The starting design is a nanobody that sits against helices and loops of its target, the type I-E CRISPR-associated protein Cse2/CasB from Nocardia. All structures and binding effects here are computed, not measured.

Target sequence: MSAQPAVGFDGFYWSDRAAWGGRRPPALVLVGLRRAAAQPPGTSPSMWPYLSTLTRNGFVGDDLHAEHIALGIFAAHQRVRRDPVHVQGREFAAVLGRVRAHDPGMTPGLDRRFAAAATSATRTELATHLHSLIARLRPLRKSGFDYDQLYQDIRDWEDQELSPQIRRRWESRYFIAERASAGHPVTAFLTSLNTQELHGEQ

Starting binder sequence: QVQLVESGGGLVQPGGSLRLSCVDSRSISDYSSMNWYRQAPGKERELVAALFFNGITYYADSVKGRFTISRDNAKNTVYLQMRDLKPEDTAVYYCNLRSRRPGGASPWGQGTQVTVSS

Backbone model:
């Protein structure tokens, strides 16, 4: 049975223009969110007013952990942008793939960072690499993407049945221009890149 | 549709007090927090106070020690008690409930004006 498409996640701060009171979130709020993201989920009071998944008993489930990470990434991304960076329907890995396709000189660095994110074992490790990736996106026009989808992917990142499908979707979208022209399996490229990283450089 | 009605605003002298009320016709148990925001003309909207589902409170630094958020579950009402009011507290005050569930409504009120004038 296919899931109903998630049309919107009302209540998440990255899409709540009424809470912003303007075209973008207040700068001071974004600073506080970015700082709170460096703390364990659910432990920073400055993030609590902007969390939808905060629990009564302080339990940090998949939902709260994912929202914490996504809010931190959102704050880092939105900080330097005038336009909202949450763009429904625009997949995160596809945005990275477009950057990859348009700037071949930056591709080795971007590939390494993407591979680190896509092969992360835990949400905490993933968050570190997402911050590295977002640092490369935020100065670019049209770098926004669907934060509801990112939230869902982070939430399911450690799910034994869902995570492999999520990772394959990220790889597919990241290499979409290369796939259209070559037809090669995307997974082989990431394996080759990781081997190059492991061999090190002198 | 969920409707929030704020009341209790008005004109007050510096150092004065007001108590704002926000009435929700539905159960509050579906929300992660009950919030008061304010917005002065030409300024960004500011979260002033929040009361979370677990009973913990949050206050903006600019109002800490002067404002108190509370609730009366029997009346489905959230209060903002404001004391030692200052001219910089002048704004429209909005009540908001933040949804506890993805896809849930996070309703807002129409706002109530607070003016602190010397």
């Amino acid at each position: 049975m296919s899931a109903q498409p998630a049309v919107g996640f009302d209540g998440f701060y990255w899409s709540d223009r009424a809470a912003w009171g303007g075209r973008r979130p207040p700068a001071l709020v974004l600073v506080g969110l970015r700082r709170a993201a460096a703390q364990p989920p659910g432990t920073s009071p400055s993030m609590w007013p902007y969390l939808s998944t905060l629990t009564r008993n302080g339990f940090v489930g998949d939902d709260l952990h994912a929202e914490h990470i996504a809010l931190g990434i959102f704050a880092a991304h939105q900080r330097v942008r005038r336009d909202p960076v949450h763009v429904q329907g625009r997949e995160f890995a596809a945005v990275l793939g477009r950057v990859r396709a348009h700037d071949p000189g930056m591709t080795p660095g971007l590939d390494r960072r993407f591979a680190a994110a896509a092969t992360s074992a835990t949400r905490t490790e993933l968050a570190t690499h997402l911050h590295s990736l977002i640092a490369r996106l935020r100065p670019l026009r049209k770098s926004g993407f669907d934060y509801d989808q990112l939230y869902q992917d982070i939430r399911d990142w450690e799910d034994q049945e869902l995570s492999p499908q999520i990772r394959r979707r990220w790889e597919s979208r990241y290499f979409i221009a290369e796939r259209a022209s070559a037809g090669h399996p995307v997974t082989a490229f990431l394996t080759s890149l990781n081997t190059q990283e492991l061999h090190g450089e002198q | 549709q969920v409707q929030l009605v704020e009341s209790g605003g008005g004109l007050v002298q510096p150092g004065g007090s007001l108590r704002l009320s926000c009435v929700d016709s539905r159960s509050i148990s579906d929300y992660s927090s009950m919030n008061w925001y304010r917005q002065a003309p030409g300024k960004e909207r500011e979260l002033v106070a929040a009361l979370f589902f677990n009973g913990i409170t949050y206050y903006a630094d600019s109002v800490k020690g002067r404002f108190t958020i509370s609730r009366d579950n029997a009346k489905n009402t959230v209060y903002l008690q404001m004391r030692d009011l200052k001219p910089e507290d002048t704004a429209v005050y909005y009540c908001n409930l933040r949804s506890r569930r993805p896809g849930g409504a996070s309703p807002w009120g129409q706002g109530t004006q607070v003016t602190v004038s010397s």

Numbering is sequential along each chain, not by an antibody scheme. In the binder's CDR2 loop, Phe52 lies against target Trp48, Pro49 and Leu54, while Phe53 meets target Arg56. In CDR3, Arg98 forms a salt bridge with target Asp16, and Pro102 touches target Phe12. The framework also takes part, with Gln39 and Arg45 hydrogen-bonding to the backbone of target Gly21 and Ala18, respectively.

What does Arg100→Phe + Ala105→Pro do in the binder's CDR3? Predicted binding is stronger, and both mutations are kept. Arg100 only grazes target Ser52, whereas Phe100 rests against target Arg56, and binder Arg98 gains hydrogen bonds to target Leu51 and Ser52. Position 105 has no lasting contact before or after. An aromatic ring plausibly suits a neighboring arginine better than another positive charge does, but this trial cannot separate the two mutations.

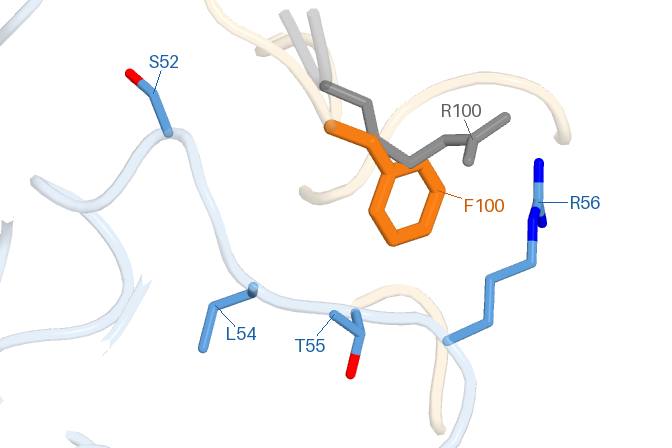
Arg100→Phe, with the old side chain gray, the new one orange, and target Ser52, Leu54, Thr55 and Arg56 blue. The close-ups each come from a single predicted structure, whose polar contacts are dashed; the description keeps to bonds found in a majority of the models.

How does Phe52→Ala in CDR2 fare? It is predicted to impair binding severely, so Phe52 stays. The ring lies against target Trp48 and Pro49, and the alanine variant cannot be placed reliably. A methyl group is probably too small to cover this nonpolar patch.

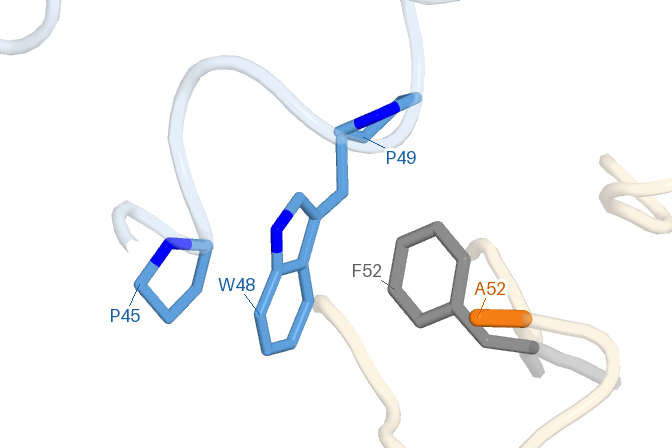
Phe52→Ala beside target Pro45, Trp48 and Pro49.

What follows from Gly104→Thr in CDR3? Predicted binding is much weaker, and glycine is retained. Gly104 only brushes target Asp10, and the variant has no dependable pose, so contacts do not explain the loss. The loop may need glycine's small size or backbone freedom.

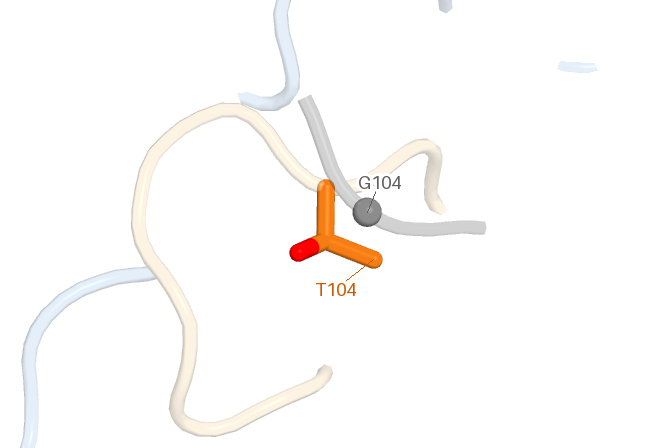
Gly104→Thr, with no target residue near enough to be drawn.

What happens with Phe53→Pro in CDR2? The mutation is predicted to destabilize the complex greatly and is dropped. Phe53 leans on target Thr55 and Arg56; with proline, the binder's placement becomes uncertain. Proline removes the aromatic surface and restricts the backbone, and either could matter.

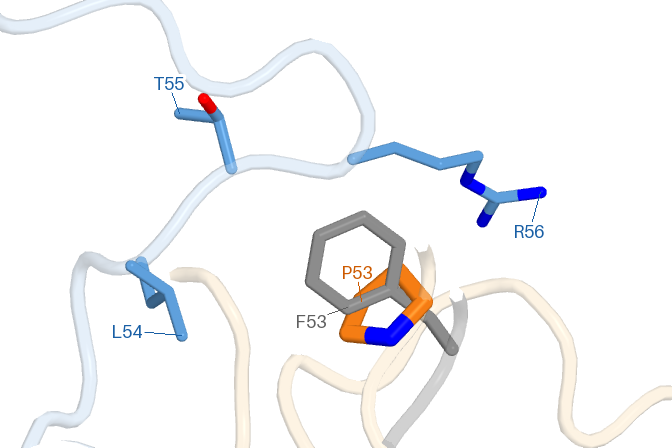
Phe53→Pro beside target Leu54, Thr55 and Arg56.

How does the design respond to Ser106→Asn in CDR3? The modelled interface improves, and Asn106 joins the best design so far. Serine skims target Gly8 and asparagine holds no steady contact, so there is no clear local explanation. Elsewhere, binder Asp30 gains a salt bridge to target Arg56, and binder Asn54 and Arg98 settle against target Trp48 and Pro49, respectively, although binder Phe53 leaves target Thr55. The benefit may be indirect.

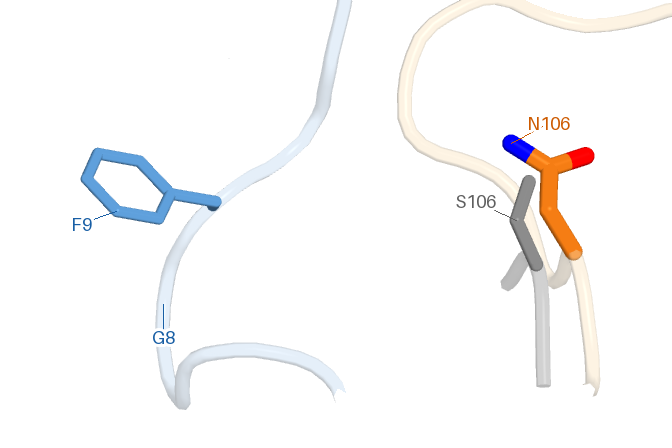
Ser106→Asn near target Gly8 and Phe9.

What is the effect of Phe53→Trp in CDR2? It is predicted to improve binding and is carried forward. In the best design so far, phenylalanine touches only target Arg56. Tryptophan keeps that contact, hydrogen-bonds to the same residue's backbone and reaches target Trp48 and Leu54. Its broader ring system and NH donor probably suit a site offering both nonpolar surface and accessible backbone. Binder Arg98 and Arg101 also gain hydrogen bonds to the backbone of target Gly11 and Ser52, respectively.

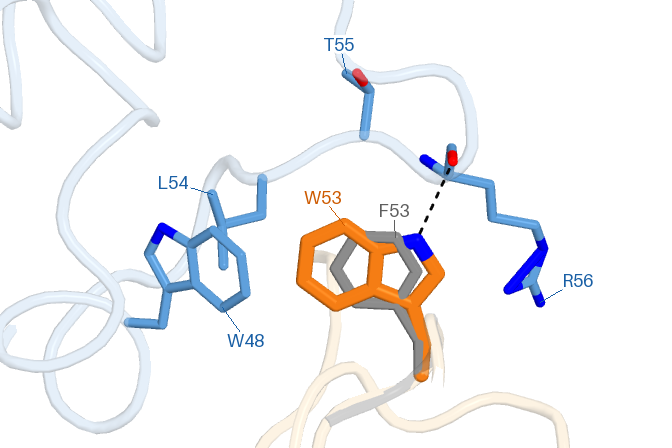
Phe53→Trp among target Trp48, Leu54, Thr55 and Arg56.

And Trp53→Pro at the same position? The modelled interface deteriorates sharply, so tryptophan remains. Proline sustains none of the contacts with target Trp48, Leu54 and Arg56, and its binder neighbors Phe52 and Asn54 lose their respective contacts with target Pro45 and Trp48. Both proline trials suggest that this loop depends on a large ring here, a less restricted backbone, or both.

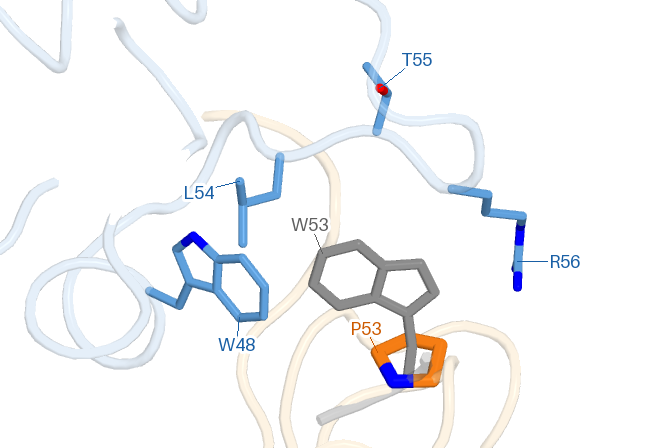
Trp53→Pro among target Trp48, Leu54, Thr55 and Arg56.

What comes of Ala50→Met + Arg98→Phe, in CDR2 and CDR3? Predicted binding is far weaker, and neither mutation is kept. Ala50 has no persistent contact, but Arg98 pairs with target Asp16 and hydrogen-bonds to target Ser52 and the backbone of target Gly11, Pro49, Tyr50 and Leu51. No reliable pose emerges for the variant. Losing that polar network is a likely cause, though methionine may contribute.

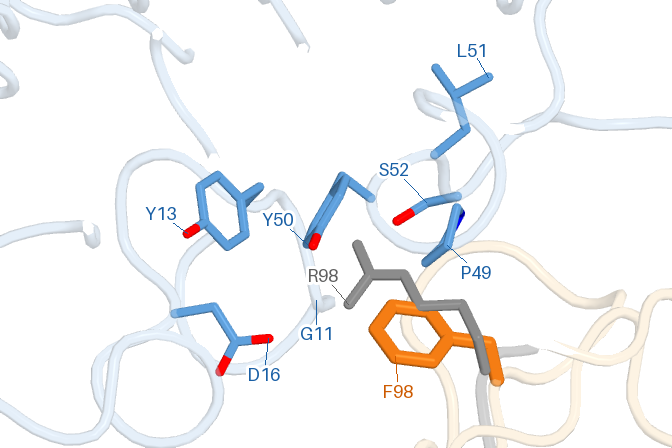
Arg98→Phe, laid onto the earlier design's pose, with target Gly11, Tyr13, Asp16 and Pro49 through Ser52.

Where does Ser29→Pro + Asn106→Ile, in CDR1 and CDR3, lead? The pair is predicted to destabilize the complex markedly and is discarded. Position 29 loses its faint touch on target Arg56, while isoleucine, like asparagine, only skirts the target loop around Gly11. Binder Arg101 loses its backbone hydrogen bond to target Ser52, and binder Pro102 leaves target Phe12 and Ser52. CDR3 may have shifted, but either mutation could be responsible.

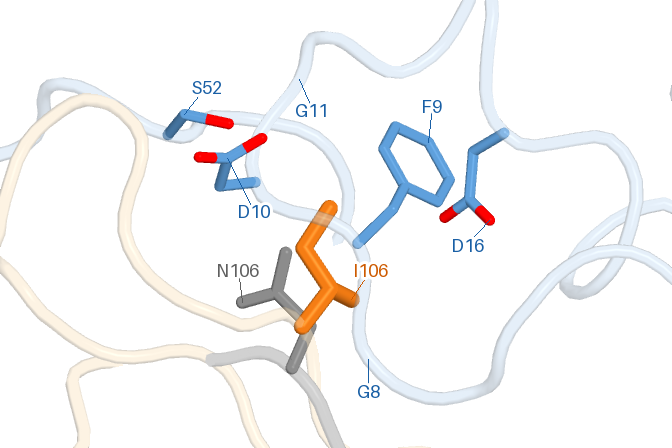
Asn106→Ile near target Gly8 through Gly11, Asp16 and Ser52.

How about Tyr58→His + Arg101→Ser, in CDR2 and CDR3? Together they are predicted to stabilize the complex, and both enter the best design so far. Tyr58 has no steady contact at this stage, whereas histidine rests on target Ser46. Ser101 only grazes target Ser52, where arginine makes a backbone hydrogen bond. A better-fitting ring or a less bulky CDR3 might explain the gain, but neither mutation is tested alone.

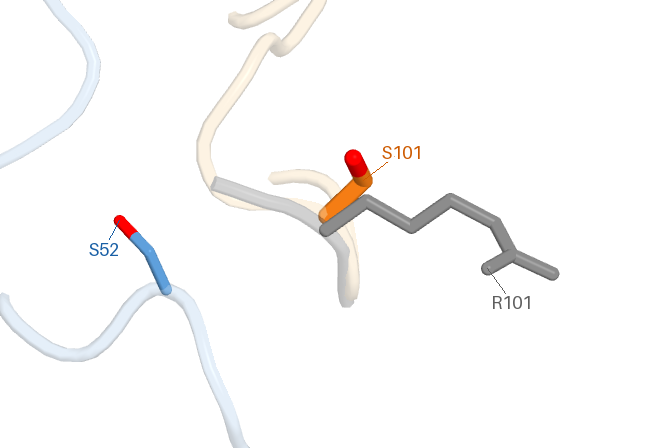
Arg101→Ser beside target Ser52.

What does Asp30→Asn + Ser33→Phe do in CDR1? The modelled interface deteriorates greatly, and the pair is set aside. Position 30 loses its marginal contact with target Arg56. Phe33 presses against target Trp48 and Pro49, where serine scarcely reaches Pro49, but binder Phe52 and Trp53 lose their respective contacts with target Pro45 and Trp48. The new ring may compete with CDR2 for the same patch, and removing a negative charge near target Arg56 could also hurt.

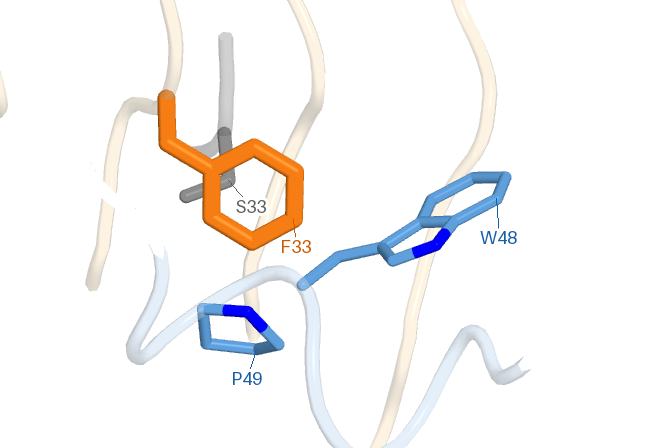
Ser33→Phe beside target Trp48 and Pro49.

What does Arg98→Phe do by itself? It is predicted to impair binding severely, so arginine stays. The variant cannot be positioned with confidence, and phenylalanine's side chain can supply neither the salt bridge to target Asp16 nor the hydrogen bonds to target Pro49, Leu51 and Ser52. This mutation is enough for a large predicted loss without Met50, probably because the site needs a charged hydrogen-bond donor.

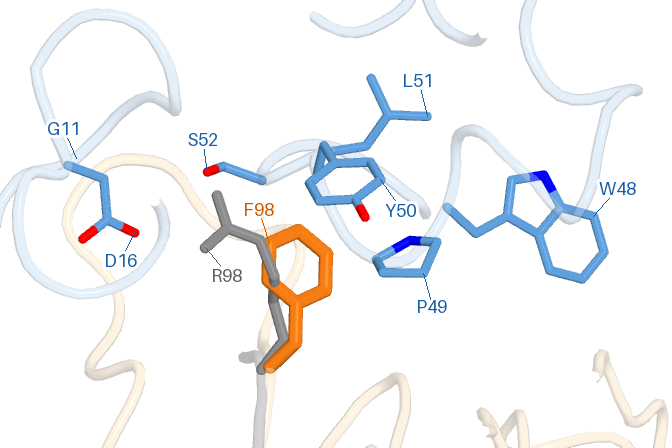
Arg98→Phe, laid onto the earlier design's pose, with target Gly11, Asp16 and Trp48 through Ser52.

How does His58→Ser in CDR2 compare? Predicted binding is about the same, and the best design so far keeps histidine. Serine gives up the contact with target Ser46, which suggests that this contact adds little and is a doubtful explanation for the earlier paired gain.

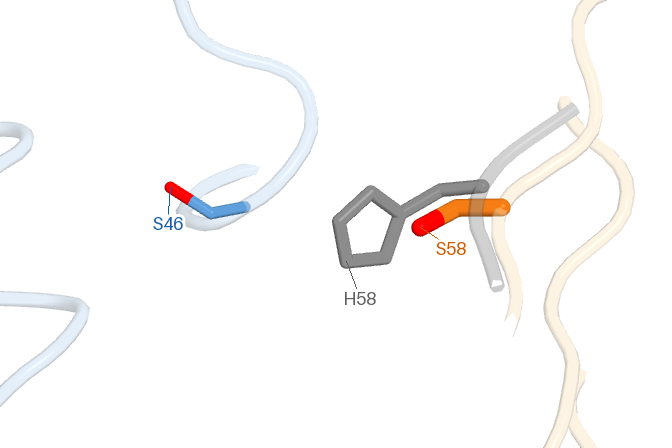
His58→Ser beside target Ser46.

What results from Pro102→Ala in CDR3? Predicted binding is essentially unchanged, and proline is retained. Proline lies against target Phe12, Ser52 and Thr53. Alanine instead meets target Pro5 and Phe9 and forms backbone hydrogen bonds with target Ala6 and Ser52, while binder Arg98 loses its bond to target Leu51. The loop seems to exchange one set of contacts for another of similar worth.

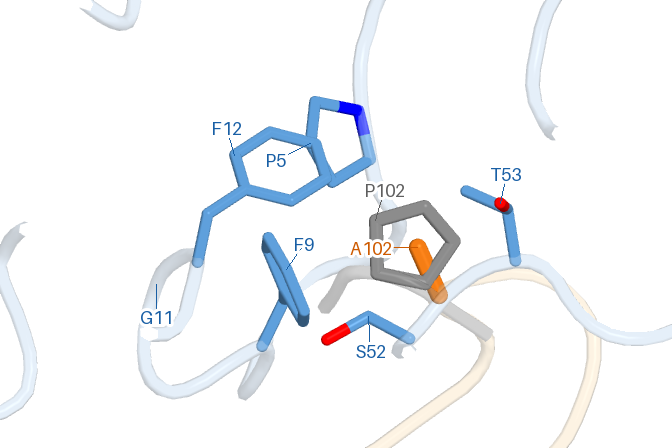
Pro102→Ala with target Pro5, Phe9, Gly11, Phe12, Ser52 and Thr53.

What is the effect of Asn54→Leu in CDR2? Predicted binding is weaker, so asparagine stays. Asn54 sits against target Trp48, whereas leucine only brushes target Trp48 and Arg56. The flat, polar amide may fit this spot better than a branched hydrocarbon does.

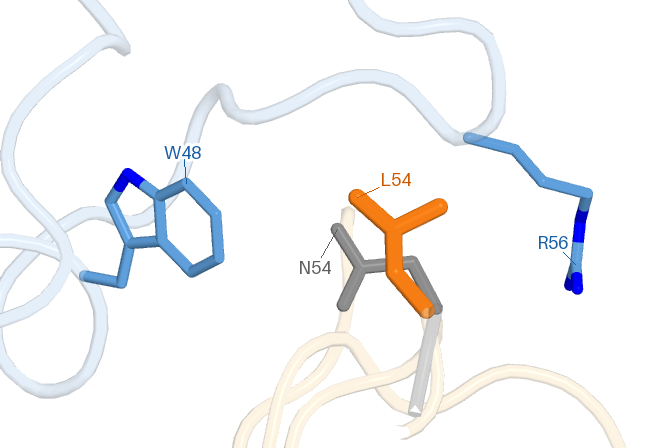
Asn54→Leu beside target Trp48 and Arg56.

The best design overall carries Phe53→Trp + Tyr58→His + Arg100→Phe + Arg101→Ser + Ala105→Pro + Ser106→Asn. Its predicted binding is much stronger than the starting design's, and its interface is modelled with confidence.

Final binder sequence: QVQLVESGGGLVQPGGSLRLSCVDSRSISDYSSMNWYRQAPGKERELVAALFWNGITHYADSVKGRFTISRDNAKNTVYLQMRDLKPEDTAVYYCNLRSFSPGGPNPWGQGTQVTVSS

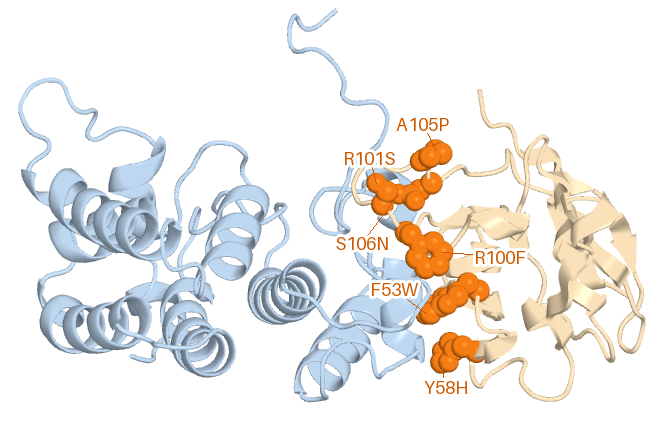
The final complex, with the target pale blue, the binder pale orange, and side chains that differ from the start as orange spheres.

Against this target, the predictions favor aromatic packing around a polar anchor. Binder Arg98 is that anchor, linking target Asp16 with the stretch from Pro49 to Ser52. Binder Phe52 covers target Pro45, Trp48 and Pro49, binder Trp53 spans target Trp48, Leu54 and Arg56, and asparagine is preferred to leucine at binder position 54. Binder Phe100 adds a ring beside target Arg56, though its benefit is seen only together with Pro105, and Asn106 appears to help indirectly. The framework contacts persist but are untested.

Binder position 58 tolerates serine, and position 102 tolerates alanine. The predictions disfavor alanine at 52, proline at 53, phenylalanine at 98 and threonine at 104, as well as the pairs Ser29→Pro + Asn106→Ile and Asp30→Asn + Ser33→Phe, both of which disturb contacts the binder already makes.